# Mutating a nanobody against a cupin domain-containing protein

The target was a cupin domain-containing protein from Micrococcales, possibly a single domain of it.

Target sequence: MRQSTTNGPIDYRNDGEWGPAYLLRTDSLDLGVVRLRPGDLVDNHYHEHCDESFVVLEGECTLWTDMSRRSTMRQGEVYSCAPGERHCVVNESDADCRFVFIKSPPSPGDTIPDAWLPPRAADAG

Starting nanobody, numbered sequentially along the chain: EVQLVESGGGVVQPGGSLRLSCAASGFTFGEYVMYWYRQAAGIERELIASITSGGRTRYADSVKGRFTISRDNSENTMYLQMNSLRAEDTGLYYCVKGSSPGFSWVGTGKDIHWGQGTLVTVSS

A model of the two together, with the target as the first chain:
């Protein structure tokens, strides 16, 4: 049995403050949490061999799939992207968004960028 | 200060060619994903092509086979070679810098920068 938590202090990748934090890494899955501040984004990418699923813990954020479909992910909702499905997550709200991510099965090197910026990405000033 | 300066736009007949350049400064150019967007009058900005720091490219279906994105990291310059131009290609072409160096999985929108654009007009 392995135990972790999404509640309490989490050492997020960017200075402990935001971005991803892996919580469980097993032979069968990777599971973590992401904190996106207003305007933060998960870059557009896909996986060849795994499903990536999201569970929103607090706040809301925008999920773009296949660079065309826009969905608002809200607290308690669950989303899943199949292998090959491009996805980009952006926090277009004025408050933090936190969501669990689950990649199954784990596939080292299987995060493949597909460079695309969602509409309303920040303008040059 | 990040600066992106596009050049190479102009007026060209259908079937013609143009080469756009984007001169970049104020950041470590070779570490960033770079983009070409275009905007026709009355239409939202459209991604045309992108190129990662490692050289992987992506193209909109409307330009595949006709346009080629490239970069020269030693000269801090990105290019768009546009061949077989059509009236539909008319628009303002923007150079865009990505949200973070490399693919770090997350970035912030305030680090995305847009150039002022270079105008391409395809007319008979």
């Amino acid at each position: 049995m392995r135990q972790s938590t999404t509640n309490g202090p989490i050492d997020y990748r960017n200075d402990g403050e935001w971005g991803p934090a892996y919580l469980l890494r097993t032979d069968s899955l990777d599971l973590g949490v992401v904190r996106l501040r207003p305007g933060d984004l998960v870059d557009n990418h896909y996986h060849e061999h795994c499903d990536e699923s999201f569970v929103v813990l607090e706040g809301e954020c925008t999920l773009w799939t296949d660079m065309s479909r826009r969905s608002t992910m809200r607290q308690g909702e669950v989303y899943s992207c199949a292998p090959g499905e491009r996805h980009c997550v952006v926090n277009e709200s004025d408050a933090d968004c936190r969501f669990v991510f689950i990649k199954s099965p784990p596939s080292p090197g299987d995060t493949i960028p597909d460079a695309w910026l969602p509409p309303r990405a920040a303008d040059a000033g | 200060e990040v600066q992106l300066v596009e050049s190479g736009g102009g007026v060209v007949q259908p079937g013609g060619s143009l080469r756009l350049s984007c001169a970049a400064s104020g950041f470590t150019f070779g570490e960033y994903v770079m983009y070409w967007y275009r905007q026709a009058a009355g239409i939202e900005r459209e991604l045309i092509a992108s190129i990662t720091s490692g050289g992987r490219t992506r193209y909109a279906d409307s330009v595949k086979g006709r346009f080629t994105i490239s970069r020269d990291n030693s000269e801090n310059t990105m290019y768009l070679q546009m061949n077989s131009l059509r009236a539909e290609d008319t628009g303002l072409y923007y150079c865009v810098k990505g949200s973070s160096p490399g693919f770090s999985w997350v970035g912030t929108g305030k680090d995305i920068h847009w150039g002022q654009g270079t105008l391409v007009t395809v007319s008979s």

All structures and binding effects described here were predicted by computation, not measured in a laboratory.

## CDR3 beside target G39, L41 and L117

The first step was G109L in the binder's CDR3, and predicted affinity rose greatly over that of the starting design. The glycine had made only a backbone-to-backbone hydrogen bond with target G39. Leucine kept that bond and also rested against target G39, V90 and A121.

Covering this largely nonpolar patch probably helped, although other contacts shifted too: binder S100 gained a hydrogen bond to target D43, and binder R45 lost its salt bridge with target D123. The G109L variant became the running best.

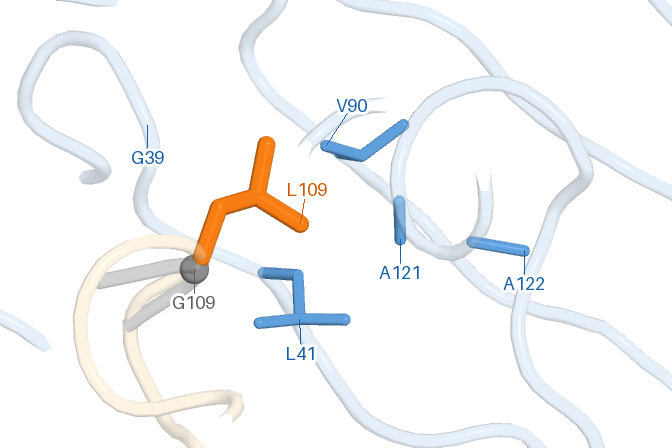
G109L is shown with target G39, L41, V90, A121 and A122, with the old side chain in gray, the new one in orange and target residues in blue. Throughout, dashed lines are the polar contacts of just the one model drawn; the text goes by what most predictions agree on, which may be fewer bonds.

With G107R, two positions earlier in CDR3, predicted binding suffered badly. Binder G107 had paired its backbone with that of target L41, a strand residue, whereas the arginine variant could not be placed reliably on the target. Such pairing brings two chains close together, so a long side chain may have had nowhere to go. The mutation was dropped.

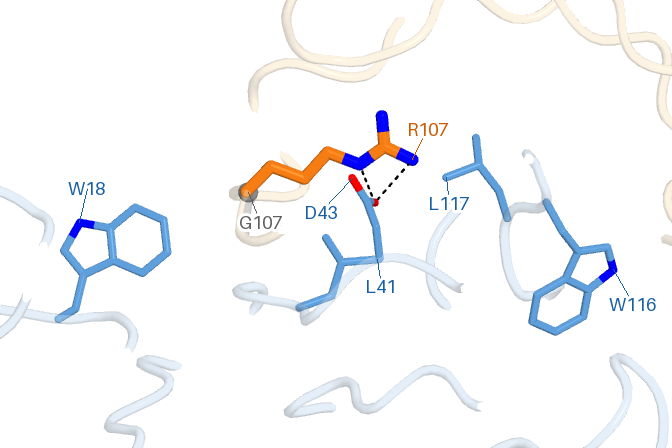
G107R is shown with target W18, L41, D43, W116 and L117.

Carrying G107N, the binder formed a modelled interaction far weaker than that of the running best. Again, no dependable bound structure emerged. Asparagine is much shorter than arginine and is uncharged, which suggested that length and charge were not the whole problem. The position may have needed glycine's minimal size or its unusual backbone freedom, and glycine stayed.

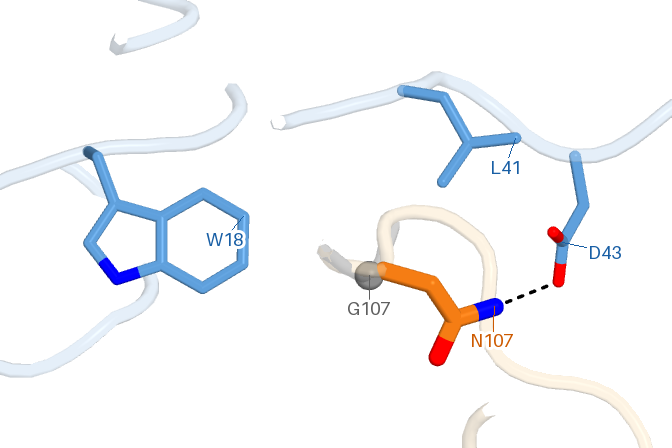
G107N is shown with target W18, L41 and D43.

I112F, near the end of the binder's CDR3, produced much looser predicted binding than the running best. The isoleucine had lain against L117 in a target loop, a natural match between aliphatic side chains. The phenylalanine variant had no trustworthy placement, so a poor fit of the larger, flat ring could only be inferred. Isoleucine was retained.

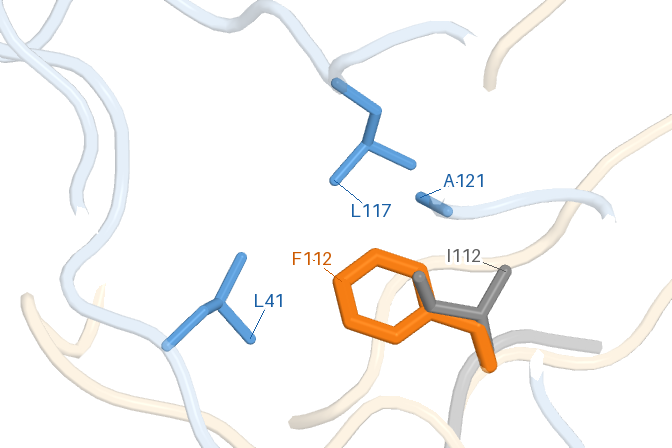
Binder I112F is shown with target L41, L117 and A121.

The next step, L109Y in CDR3, gave what was predicted to be a poorer binder than the running best. Tyrosine preserved the backbone bond and packing with target G39. It exchanged leucine's contacts with target V90 and A121 for contact with target R120 and a hydrogen bond to the backbone of target P118.

Nearby, binder W105 gained contact with target P20 but came away from target H45, T111 and P113. The new hydrogen bond apparently did not repay the cost of accommodating the ring, and leucine stayed.

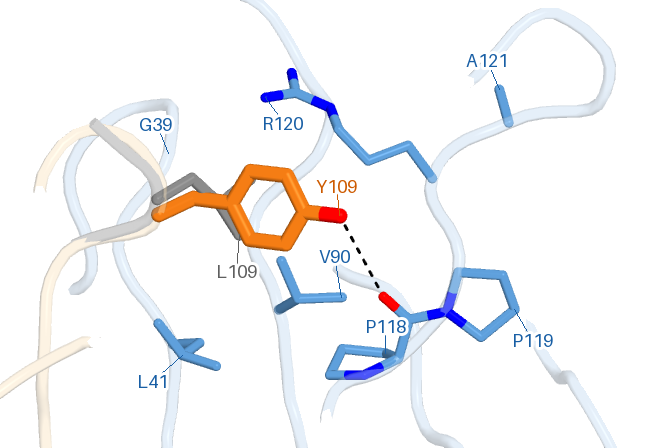
L109Y is shown with target G39, V90, P118, R120, A121 and their neighbours.

## CDR2 and the middle of CDR3

Benchmarked against the running best, the CDR2 variant S50W ranked far lower for predicted binding. Serine had both touched target A115 and hydrogen-bonded to its backbone. Tryptophan still touched that residue but lost the bond, and binder L47 lost its contact with target W116. A small hydroxyl side chain seemed to suit this close approach to the target loop better than a bulky ring, so S50 was kept.

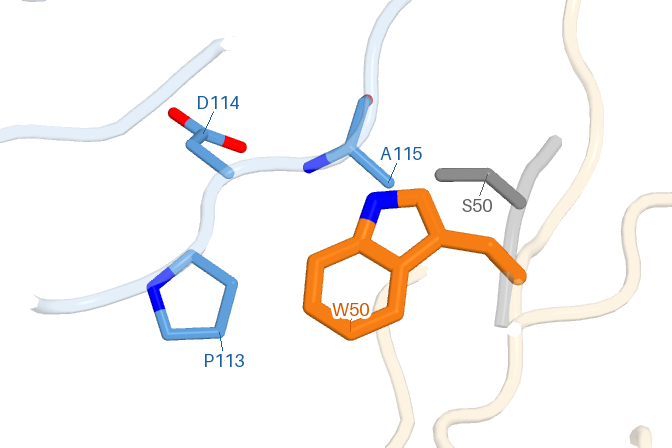
S50W is shown with target P113, D114 and A115.

Following W105L in CDR3, computed affinity increased relative to the running best. Tryptophan had spread across target H45, T111, I112 and P113, while leucine settled against target V42, H45 and T111. The backbone pairing with target D43 survived.

Elsewhere the changes were mixed: for example, binder V33 gained contact with target A115, while binder S104 lost a hydrogen bond to target R13. A compact aliphatic group may simply have fitted more comfortably beside the target strand. W105L joined G109L in the running best.

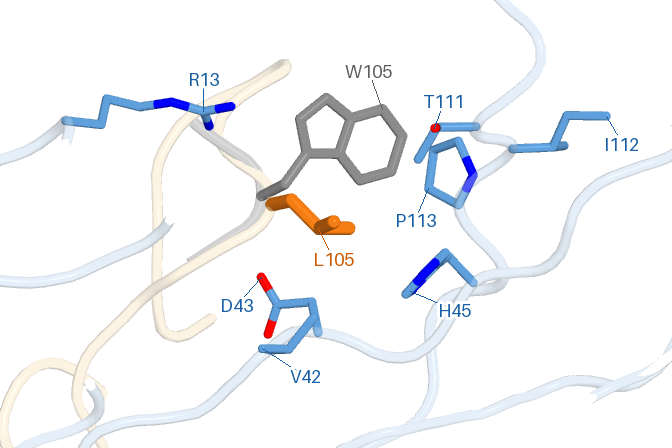
W105L is shown with target V42, D43, H45, T111, I112 and P113.

As for S100V, also in CDR3, predicted binding was essentially unaffected. Valine has no hydroxyl, so the serine's hydrogen bond to target D43 gave way to simple packing. Binder S99 and W114 also lost hydrogen bonds to the target, while binder R56 gained one to the backbone of target P113. Bonds at a protein surface compete with water, which may explain why these exchanges mattered so little. The running best kept S100.

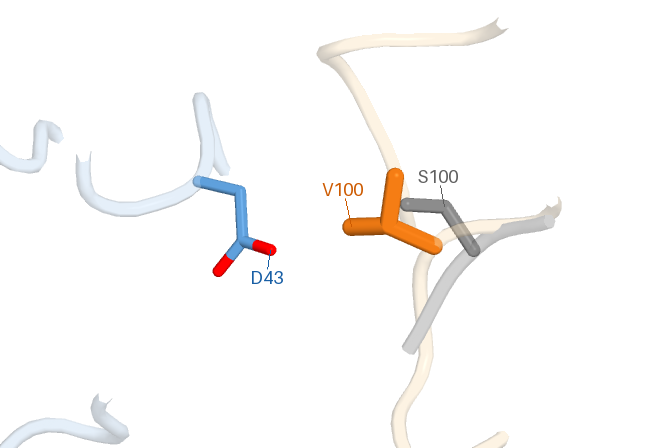
S100V is shown with target D43.

## CDR3 from its base to the target strand

With V96Y at the base of CDR3, the binder's predicted interaction was much weaker than that of the running best. Valine had made no consistent contact with the target, and tyrosine only grazed target W116 and L117. Meanwhile, binder W114 lost both its packing and its hydrogen bond with target A122, and binder V106 left target V42. The ring probably disturbed its neighbours while offering little itself, and it was not carried forward.

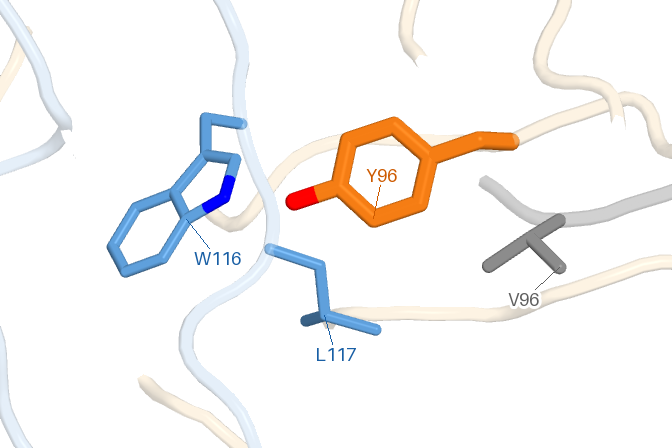
V96Y is shown with target W116 and L117.

L109R in CDR3, compared with the running best, produced roughly equivalent modelled binding. Arginine held the backbone bond and packing with target G39 but gave up leucine's contacts with target L41 and A121. Binder T108 added a hydrogen bond to the backbone of target G39.

Taken with the glycine and tyrosine results, this suggested that the position favored a sizeable, nonaromatic side chain, with arginine's flexible hydrocarbon stem partly standing in for leucine. L109 remained in the running best.

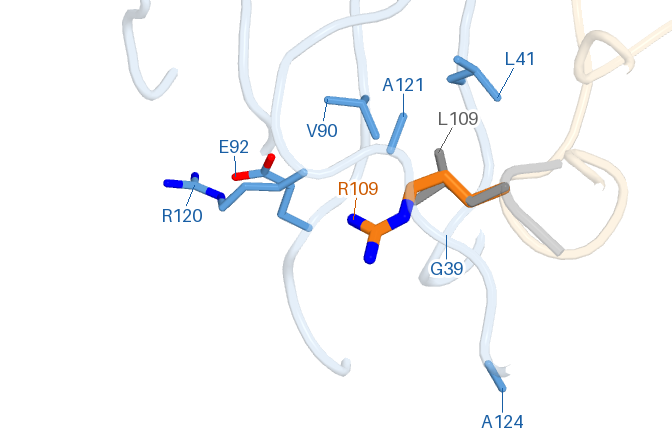
L109R is shown with target G39, L41, V90, E92, R120 and A121.

T108S, next door in CDR3, was predicted to be about on par with the running best. Serine and threonine both carry a hydroxyl, and both hydrogen-bonded to target D40. Threonine's extra methyl group therefore appeared to contribute little. The running best was unchanged.

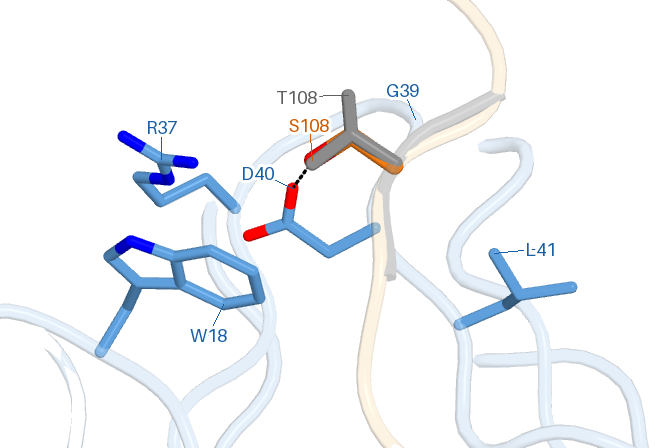
T108S is shown with target W18, R37, G39, D40 and L41.

Set against the running best, the CDR3 variant S99Y ranked far lower for computed binding. Like serine, tyrosine hydrogen-bonded to target D43, and it added packing against target L41 and D43. However, binder S100 lost its own bond to target D43, binder S50 lost packing with target A115, and binder Y37 shifted from target A122 to L117.

These contacts alone did not explain so large a drop. One possibility was that the ring crowded the interface and strained the surrounding fit. The mutation was set aside.

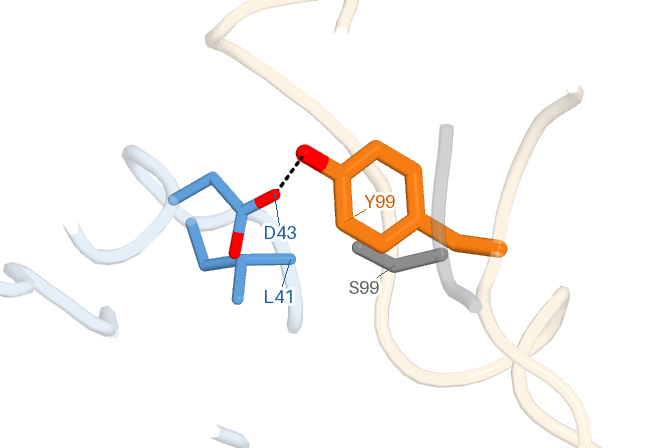
S99Y is shown with target L41 and D43.

After G107Y in CDR3, predicted affinity fell steeply from that of the running best. Where glycine had paired with the backbone of target L41, tyrosine left the binder without a credible bound arrangement. An aromatic residue thus went the way of the charged and polar ones, pointing to a constraint of space or backbone shape. G107 was retained.

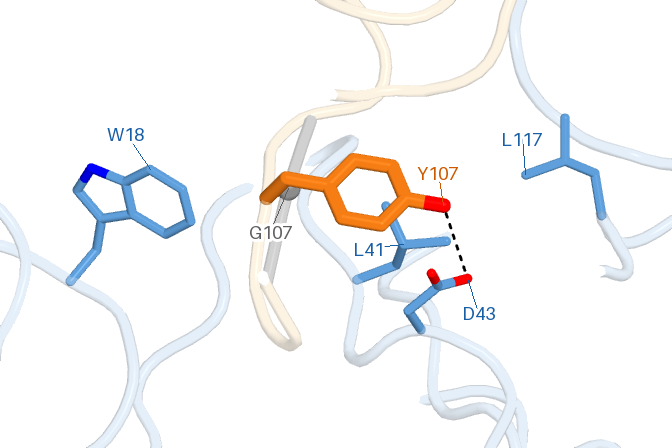
G107Y is shown with target W18, L41, D43 and L117.

In the case of S99A in CDR3, predicted binding improved. Alanine gave up the serine's hydrogen bond to target D43 and only brushed target L41. Elsewhere, binder S104 recovered its backbone hydrogen bond to target R13 and binder L109 returned to target V90, although binder L105 lost contact with target T111.

A hydroxyl must shed water to enter an interface, and this one's bond may not have covered that cost. Together with S99Y, the result suggested that small size mattered more here than hydrogen bonding. S99A was added to the running best.

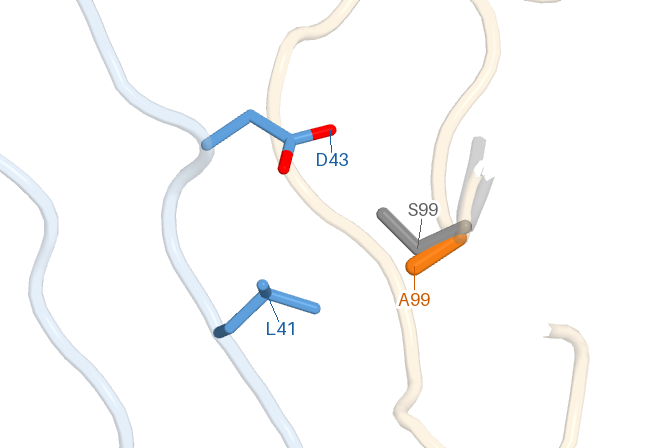
S99A is shown with target L41 and D43.

Bearing L105I in CDR3, the binder formed a predicted interaction that roughly matched that of the running best. Both isomers paired with the backbone of target D43 and leaned on target H45. Isoleucine touched target V42 and T111 in place of P113. The site seemed to accept either shape of medium-sized aliphatic side chain, and leucine stayed.

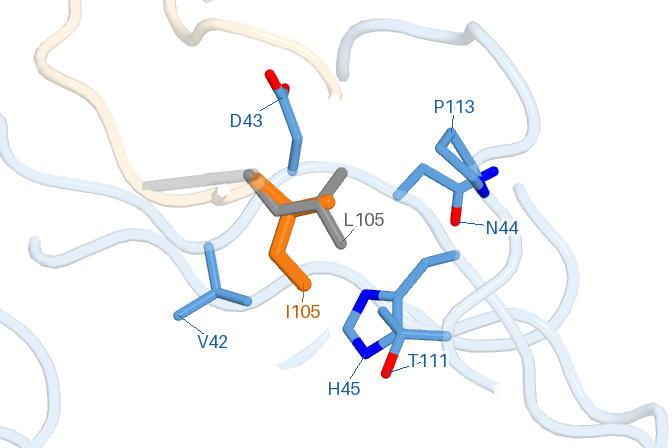
L105I is shown with target V42, D43, H45, T111 and P113.

T108S, now tried in the CDR3 that carried S99A, produced computed binding about equivalent to the running best. Serine kept the hydrogen bond to target D40 and added one to the backbone of target G39, while binder K110 came close to the likewise positive target R37. Those effects may have cancelled, or each may have been small. T108 was kept.

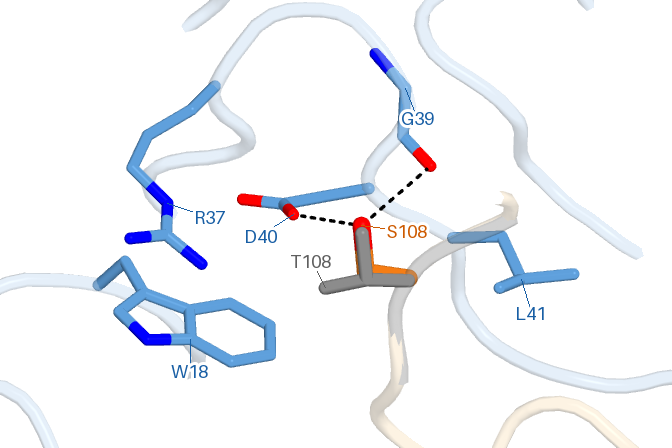
T108S is shown among target W18, R37, G39, D40 and L41.

## CDR1 and the CDR3 backbone

V33A in CDR1 gave what was expected to be a better binder than the running best. Valine had sat against target A115, which alanine scarcely reached, but binder T52 in CDR2 now made contact with that residue. Trimming one side chain may have let the neighbouring loop settle closer to the target. V33A was carried forward.

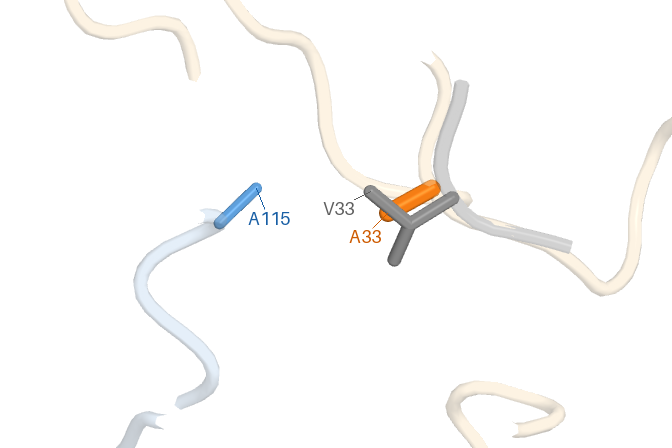
V33A is shown with target A115.

Compared with this updated running best, the CDR3 variant G107N ranked far lower for predicted binding. This time a bound structure was obtained, in which asparagine kept the backbone pairing with target L41 and added a hydrogen bond to target D43. However, binder T52 lost contact with target P113 and A115, and binder A99 lost contact with target L41. Making room for a side chain here apparently unsettled other parts of the interface, and glycine stayed.

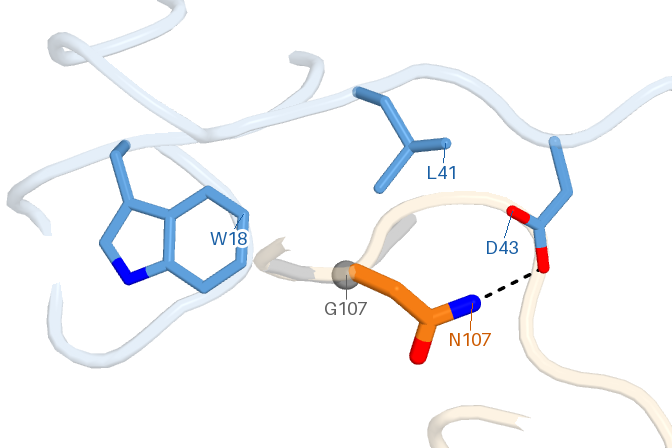
G107N is shown beside target W18, L41 and D43.

## The interface as a whole

The best design overall combined V33A, S99A, W105L and G109L. It was predicted to bind far better than the starting nanobody, and its interface was modelled with confidence.

Final sequence: EVQLVESGGGVVQPGGSLRLSCAASGFTFGEYAMYWYRQAAGIERELIASITSGGRTRYADSVKGRFTISRDNSENTMYLQMNSLRAEDTGLYYCVKGASPGFSLVGTLKDIHWGQGTLVTVSS

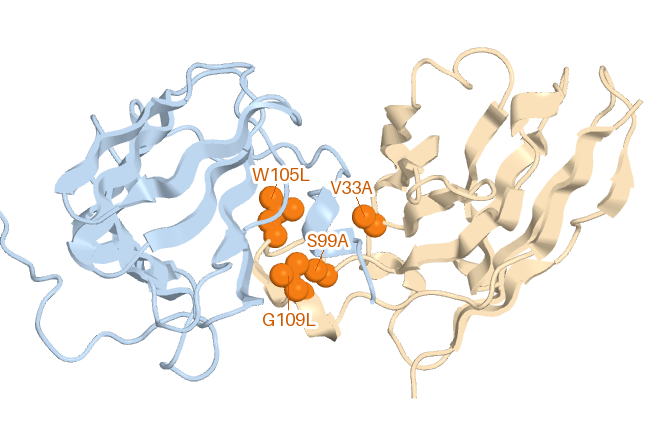
The whole final complex is shown with the target in pale blue, the binder in pale orange and the side chains that differ from the start as orange spheres.

The predictions favored a CDR3 running along the target strand, with the backbones of binder positions 105, 107 and 109 bonded to target D43, L41 and G39, respectively. Position 105 did best with leucine or isoleucine, and position 107 with glycine. Position 109 preferred leucine to glycine or tyrosine, with arginine doing about as well as leucine. Either threonine or serine at binder position 108 supplied a hydroxyl for target D40, while position 100 tolerated the loss of its hydroxyl.

The other main surface was the target stretch from P113 to A122, held by binder Y35, Y37, L47, S50, T52, I112 and W114, with a salt bridge from binder R58 to target D114. Of these binder positions, only 50 and 112 were varied, and the predictions favored the small hydroxyl side chain at 50 and the aliphatic one at 112.

Across both surfaces, the predictions favored alanine at binder positions 33 and 99, even at the price of a direct contact. They weighed heavily against replacing binder G107, and against the aromatic rings tried at binder positions 50, 96, 99 and 112, even where a larger residue made new contacts of its own.